The target was the DNA-binding protein Tfx from Methanomicrobia, possibly one domain of it: MAYKSFLTKRQLAVLRLRQAGMTQEEIARRIKTTRANISLIEKRARENVERSKETIREWNSVISPVRITVKKGTDVMTIPELVFAEADKASIHVKCDSIGLITLIKKEKGNSITNRIVDEPFEIDIANSGDVAVL

The starting binder was a 121-residue nanobody: EVQLVESGGRLVRTGGSLRLSCAASGDLSNLFAMGWFRQAPGKEREVVAEIATRSSTTWHADFVKGRFTISRDNAKNTVYLQMNSLKPEDTAVYYCAAILLRNFEDFSIHWGQGTQVTVSS

A model of the two together, with the target as the first chain:
């Protein structure tokens, strides 16, 4: 059986309208409620999203013996060598090369990086299989 | 502009050894890593090994683990690929690569001309 999302149908609808550029006031008018109610629905929706991200992070820590925190201010150029060095300490062979790592980081966290410098911290998990996840 | 000059490719027998070299010159100010790739006839180019220019940290593909070793002479901007226990499957054109990363959006790979390695039965 498929599991239901922690987002209610109302919460998801509000998030979709916000992503499409609507203000909370505009959403409130369209679904005939108050802006204050939309604000509360959105807050709860975003809290559910953040709790779900933490659940995934904790699960990844159970299945990935290596977790690297990439700090704000880190030069992206240094990240692959850090990944390879930490994997070596754990006797894990990373499946992708440095080009693959940079490509993955760009895909998952490109909006958190300006030029080569990390603006918002993120985590990199290395599984026993050698697969790498950017969280 | 980056220039890469490979050498060392030749015909060898199964079980033999070769050492490839690649000298890099030109504008290396954003050099992130150097590496070796190979391309067999009818196949896509694949990464063999890489070495980071800052730390000399290495990475090797699974199919060459224990047989090939990448190394670097930092003073000369030269990388080497020591290839031992060669198999016919290793027959390919081997390309040196210089990987430059000026900023996150300006990522580029520069290729040498390639050097042919042929491993006979």
């Amino acid at each position: 059986m498929a599991y239901k999302s922690f987002l209610t149908k109302r919460q998801l609808a509000v998030l979709r309208l916000r992503q499409a550029g609507m203000t909370q006031e505009e959403i409130a008018r369209r679904i005939k409620t108050t802006r204050a109610n939309i604000s509360l629905i959105e807050k709860r929706a975003r809290e559910n999203v953040e709790r779900s991200k933490e659940t995934i992070r904790e699960w990844n820590s159970v299945i990935s013996p290596v977790r690297i925190t990439v700090k704000k201010g880190t030069d992206v150029m240094t990240i692959p060598e850090l990944v390879f060095a930490e994997a070596d300490k754990a006797s894990i062979h990373v499946k992708c090369d440095s080009i693959g790592l940079i490509t993955l980081i760009k895909k998952e966290k490109g909006n958190s990086i300006t030029n080569r410098i990390v603006d918002e911290p993120f985590e990199i998990d290395i599984a026993n299989s050698g697969d790498v996840a950017v969280l | 502009e980056v220039q890469l000059v490979e050498s060392g490719g030749r015909l060898v027998r199964t079980g033999g050894s070769l050492r490839l070299s690649c000298a890099a010159s030109g504008d290396l100010s954003n050099l992130f890593a150097m590496g070796w790739f190979r391309q067999a006839p009818g196949k896509e180019r694949e990464v063999v090994a890489e070495i980071a220019t800052r730390s000399s940290t290495t990475w090797h593909a699974d199919f060459v683990k224990g047989r090939f070793t990448i190394s670097r002479d930092n003073a000369k901007n030269t990388v080497y690929l020591q290839m031992n226990s060669l198999k016919p499957e290793d027959t390919a054109v081997y390309y040196c690569a210089a990987i430059l990363l000026r900023n996150f959006e300006d990522f580029s790979i520069h290729w040498g001309q390639g050097t042919q390695v042929t491993v006979s039965s």

The site on Tfx included two helical stretches, one bearing Met77, Glu81 and Phe84, the other Ser98, Ile99, Ile102 and Lys106. Loops contributed His93 through Asp97, as well as Ile113, Asn115 and Arg116. Numbering is sequential along each chain and follows no antibody scheme. All structures and binding outcomes were computed, not measured.

## Variant 1: I109W

The model indicated that I109W, in CDR3, would probably compromise binding. Both side chains lay against target Ile99, but with tryptophan, binder Val47 lost contact with target Asp97. The bulky indole may have shifted the binder's seating. Ile109 stayed.

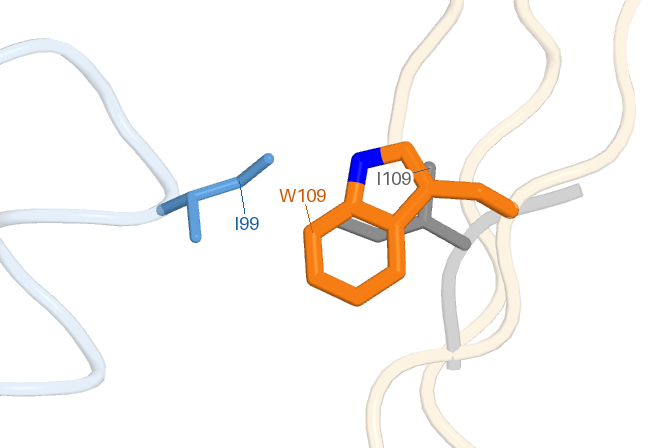
I109W beside target Ile99, with the old side chain gray, the new one orange and the target blue. Each close-up shows one of several predicted models, with close polar atoms joined by dashes; the text counts only contacts that most of the models share.

## Variant 2: R102G

As modelled, R102G in CDR3 rendered the binder no more or less sticky, and it was not kept. Arginine had only grazed target Arg116, whereas glycine made a backbone hydrogen bond to it. The long side chain appeared dispensable.

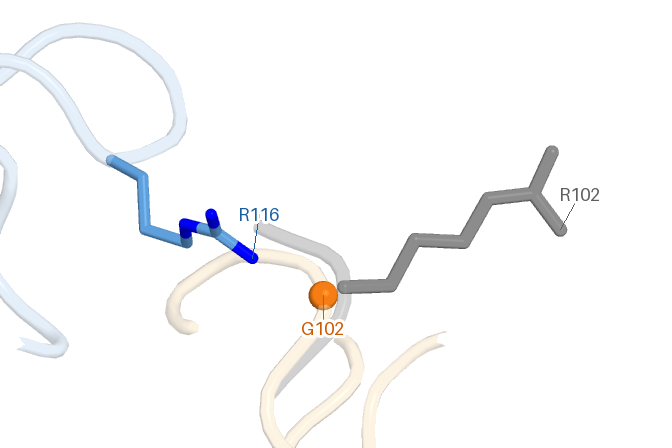
R102G with target Arg116.

## Variant 3: N103Q

The N103Q variant was predicted to engage the target about as strongly as the best design so far. In CDR3, asparagine had rested against target Asn115, while the longer glutamine only brushed Asn115 and Arg116. Binder Phe104 gained contact with target Ile102, perhaps compensating. Asn103 stayed.

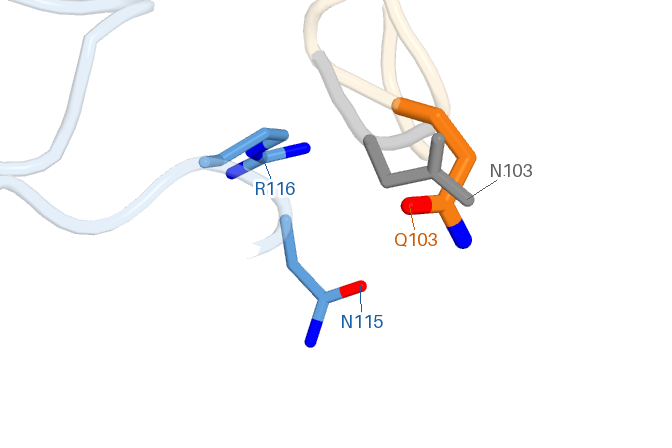
N103Q with target Asn115 and Arg116.

## Variant 4: I109F

With I109F, predicted binding was essentially untouched. Phenylalanine preserved the contact with target Ile99. Elsewhere, binder Phe104 reached target Ile102, while binder Ser55 lost its hydrogen bond to target Glu81 and binder Asn103 its contact with target Asn115. The position seemed to accommodate a single ring more readily than tryptophan's two. Ile109 was retained.

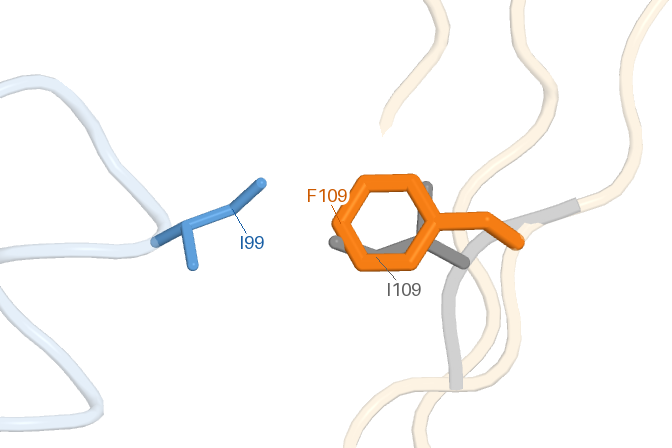
I109F with target Ile99.

## Variant 5: N30V

N30V, in CDR1, left the modelled binder about as sticky as before and was set aside. Asparagine had skimmed target Met77 and Arg116, and valine made no lasting contact, suggesting a peripheral position.

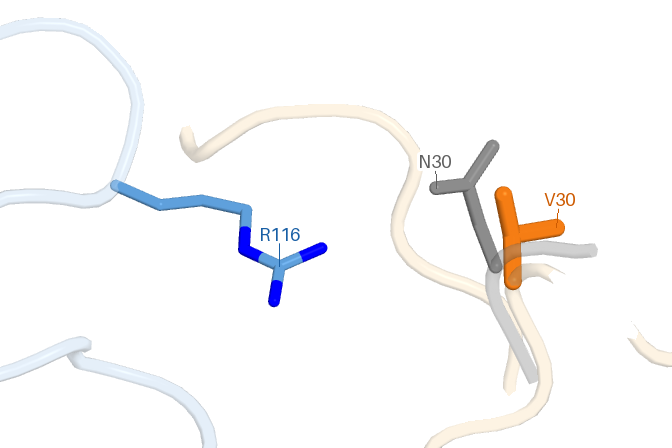
N30V with target Arg116.

## Variant 6: F32Y

The F32Y variant roughly matched the best design so far in computed binding. This CDR1 ring still met target Met77 and Ser98, losing Pro80 but adding a hydrogen bond to the Met77 backbone. Binder Leu101 and Phe104 lost their backbone hydrogen bonds to target Arg116 and Asn115, while some packing was gained elsewhere. These changes may have cancelled out. Phe32 stayed.

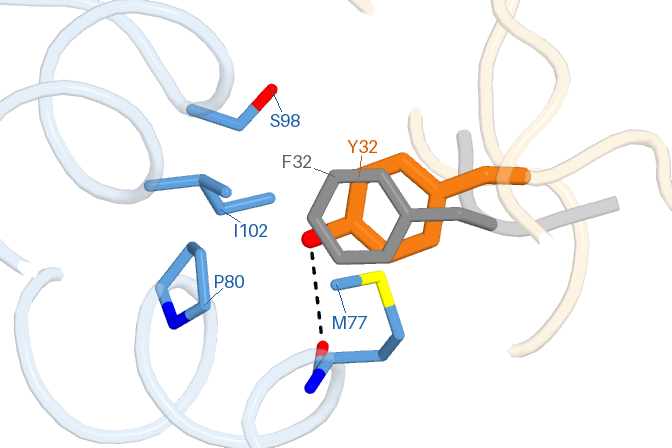
F32Y with target Met77, Pro80, Ser98 and Ile102.

## Variant 7: F104I

F104I, in CDR3, was predicted to improve binding and gave the new best design so far. Phenylalanine had touched target Val76, Ile105, Lys106, Gly110 and Ile113. Isoleucine kept only Lys106 and Ile113, along with the backbone-to-backbone hydrogen bond to target Asn115. The contacts alone did not explain the gain, though a compact, beta-branched side chain may have suited that backbone pairing.

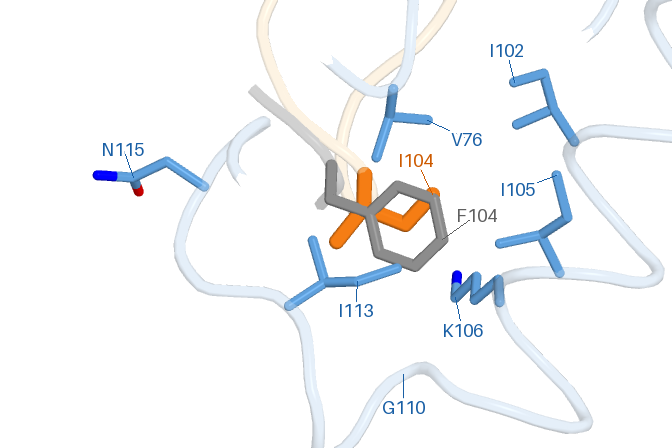
F104I with target residues including Val76, Lys106, Ile113 and Asn115.

## Variant 8: I104T

In the model, I104T rendered the binder less sticky. Threonine gave up the packing against target Lys106 and Ile113 and the backbone bond to Asn115. Binder Glu105 also traded its salt bridge with target Lys106 for a backbone hydrogen bond. Threonine is beta-branched too, so branching without enough nonpolar surface seemed insufficient. Ile104 stayed.

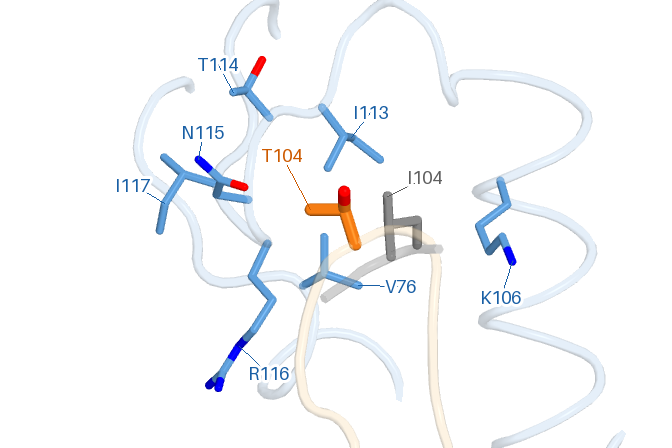
I104T with target residues including Lys106, Ile113, Asn115 and Arg116.

## Variant 9: E50N

The E50N variant was predicted to engage the target less strongly than the best design so far. In CDR2, glutamate had pressed against target Asp97 despite their like charges, and hydrogen-bonded to both the backbone and side chain of target Ser98. Asparagine bonded to Asp97 and Ser98 but missed the backbone. That bond may have mattered more than relief from repulsion. Glu50 was retained.

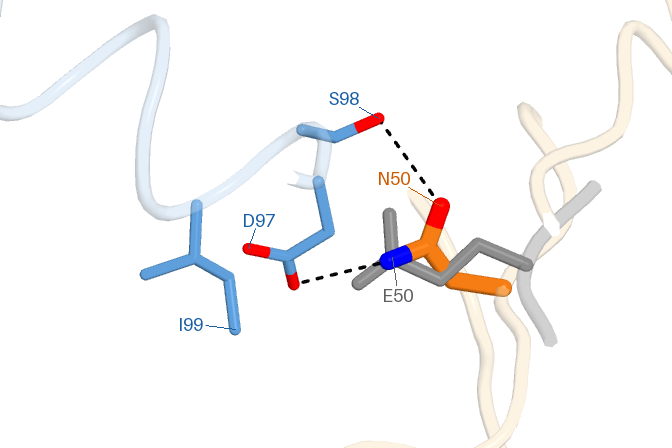
E50N with target Asp97, Ser98 and Ile99.

## Variant 10: E105D

The calculation suggested that E105D, in CDR3, would leave binding about the same. Both acids formed a salt bridge with target Lys106, whose flexible side chain presumably accommodated either length. Glu105 stayed.

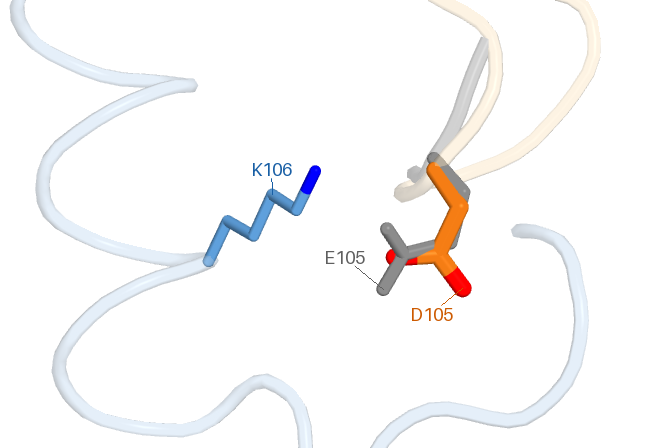
E105D with target Lys106.

## Variant 11: F32Y

F32Y, now made alongside binder Ile104, rendered the binder less sticky in the model and was dropped. Tyrosine kept target Met77, Pro80 and Ser98 but lost Ile102, which phenylalanine reached in this background. Binder Lys65 also left target His93. This time the hydroxyl made no hydrogen bond to the target, which might explain why a previously neutral substitution carried a cost.

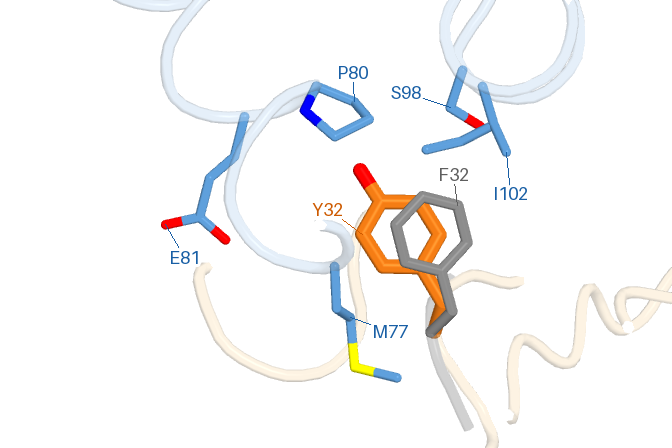
F32Y with target Met77, Pro80, Glu81, Ser98 and Ile102.

## Variant 12: W59R

The W59R variant was computed to engage the target far less strongly than the best design so far. The CDR2 tryptophan had lain against target Phe84, Cys96 and Asp97 while hydrogen-bonding to the Val94 and Cys96 backbone. Arginine kept those bonds but packed only against Phe84. Nearby, binder Thr57 lost its packing and binder His60 its backbone bond to target His93. Hydrogen bonds apparently could not replace the broad indole face. Trp59 stayed.

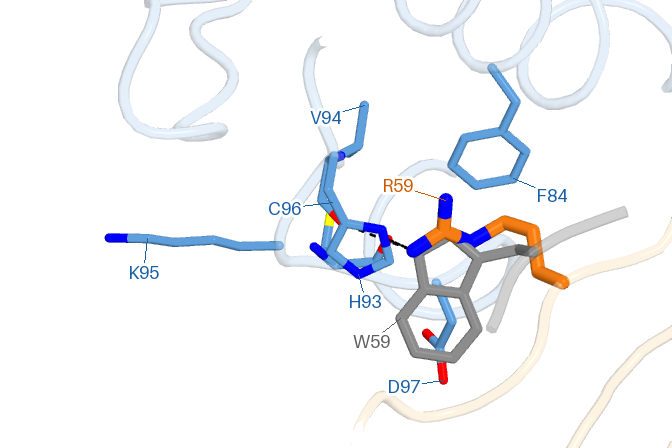
W59R with target Phe84 and His93 through Asp97.

## Variant 13: F107L

With F107L, in CDR3, predicted binding improved, and the substitution was carried forward. Phenylalanine had contacted only target Ile99 in this background, whereas leucine reached both Ile99 and Ile102. Binder Leu101 also settled against target Arg116, although binder Ser55 lost its bond to target Glu81. Leucine may have nested between the helix's aliphatic side chains better than a flat ring.

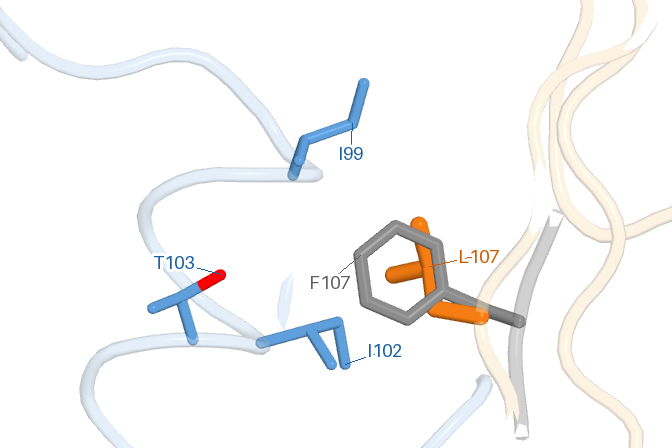
F107L with target Ile99, Ile102 and Thr103.

## Variant 14: L31V

L31V, in CDR1, made the modelled binder stickier and joined the best design so far. Leucine had scarcely reached target Met77, and valine had no persistent target contact. Elsewhere, binder Phe37 met target Ile99 and binder Ser55 regained its bond to target Glu81, while binder Phe32 lost target Ile102. The benefit was probably indirect, perhaps through the way the loop settled.

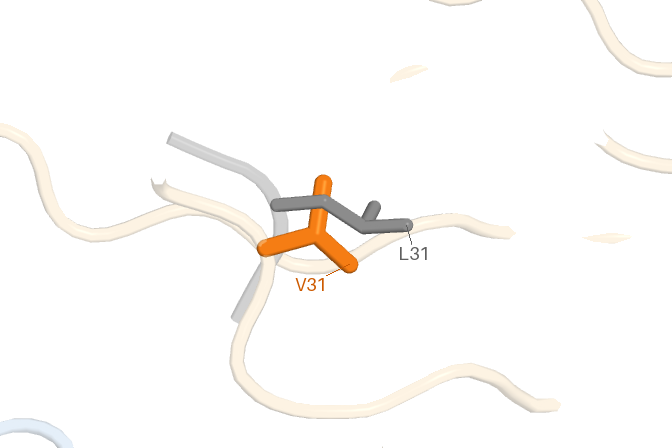
L31V, with no target residue close enough to be drawn.

## Variant 15: T57V

The T57V variant was expected to bind about as strongly as the best design so far and was not kept. At this CDR2 position, both similarly shaped side chains rested on target Glu81, Phe84 and Ala85, suggesting that the hydroxyl added little.

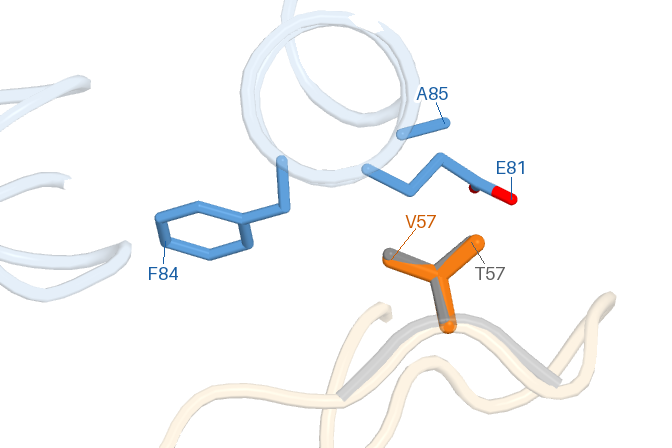
T57V with target Glu81, Phe84 and Ala85.

## Variant 16: W59T

The model indicated that W59T would severely compromise binding. Threonine still touched target Phe84 but lost tryptophan's packing against His93, Cys96 and Asp97 and its bonds to the Val94 and Cys96 backbone. Like arginine, it seemed unable to cover this target loop. Trp59 was retained.

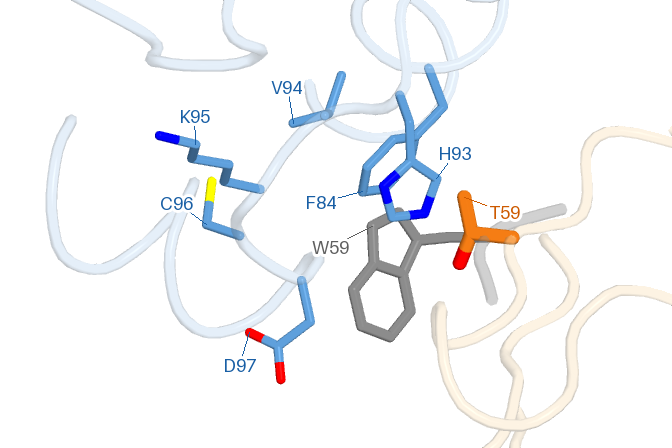
W59T with target Phe84 and His93 through Asp97.

## Variant 17: A52R

As computed, A52R in CDR2 rendered the binder far less sticky. Alanine had touched only target Glu81, and arginine added contact with Phe84 and a hydrogen bond to Ser98. However, binder Ser55 lost its bond to target Glu81, and binder Thr57 came away from target Glu81 and Phe84. The long side chain probably crowded out its neighbours. Ala52 stayed.

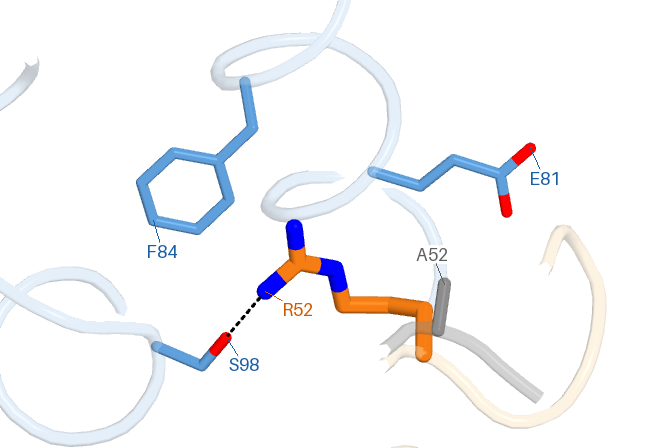
A52R with target Glu81, Phe84 and Ser98.

## Final design

The best design overall carried L31V/F104I/F107L and ranked far above the start in predicted binding, with a confidently modelled interface.

Its sequence was: EVQLVESGGRLVRTGGSLRLSCAASGDLSNVFAMGWFRQAPGKEREVVAEIATRSSTTWHADFVKGRFTISRDNAKNTVYLQMNSLKPEDTAVYYCAAILLRNIEDLSIHWGQGTQVTVSS

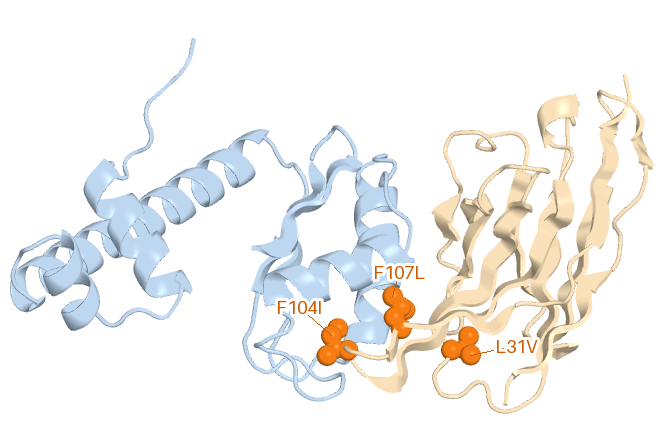
The whole final complex, with the target pale blue, the binder pale orange and side chains that differ from the start as orange spheres.

## What the target wants

In CDR2, the predictions favored tryptophan at binder position 59, spanning target Phe84 and the His93 to Asp97 loop. They also favored a small residue at 52, and a glutamate at 50 that reached the backbone of target Ser98.

In CDR3, they preferred medium-sized aliphatic side chains to phenylalanine at two positions: Ile104 against target Lys106 and Ile113, and Leu107 against target Ile99 and Ile102. Either acid at binder position 105 paired with target Lys106, and isoleucine or phenylalanine served at 109. In CDR1, valine was preferred at 31 and phenylalanine was the safer ring at 32. Binder positions 30, 57, 102 and 103 each tolerated the one substitution tried.

The predictions argued most strongly against replacing binder Trp59 or putting arginine at 52. They also disfavored threonine at 104, asparagine at 50, tryptophan at 109 and, alongside Ile104, tyrosine at 32.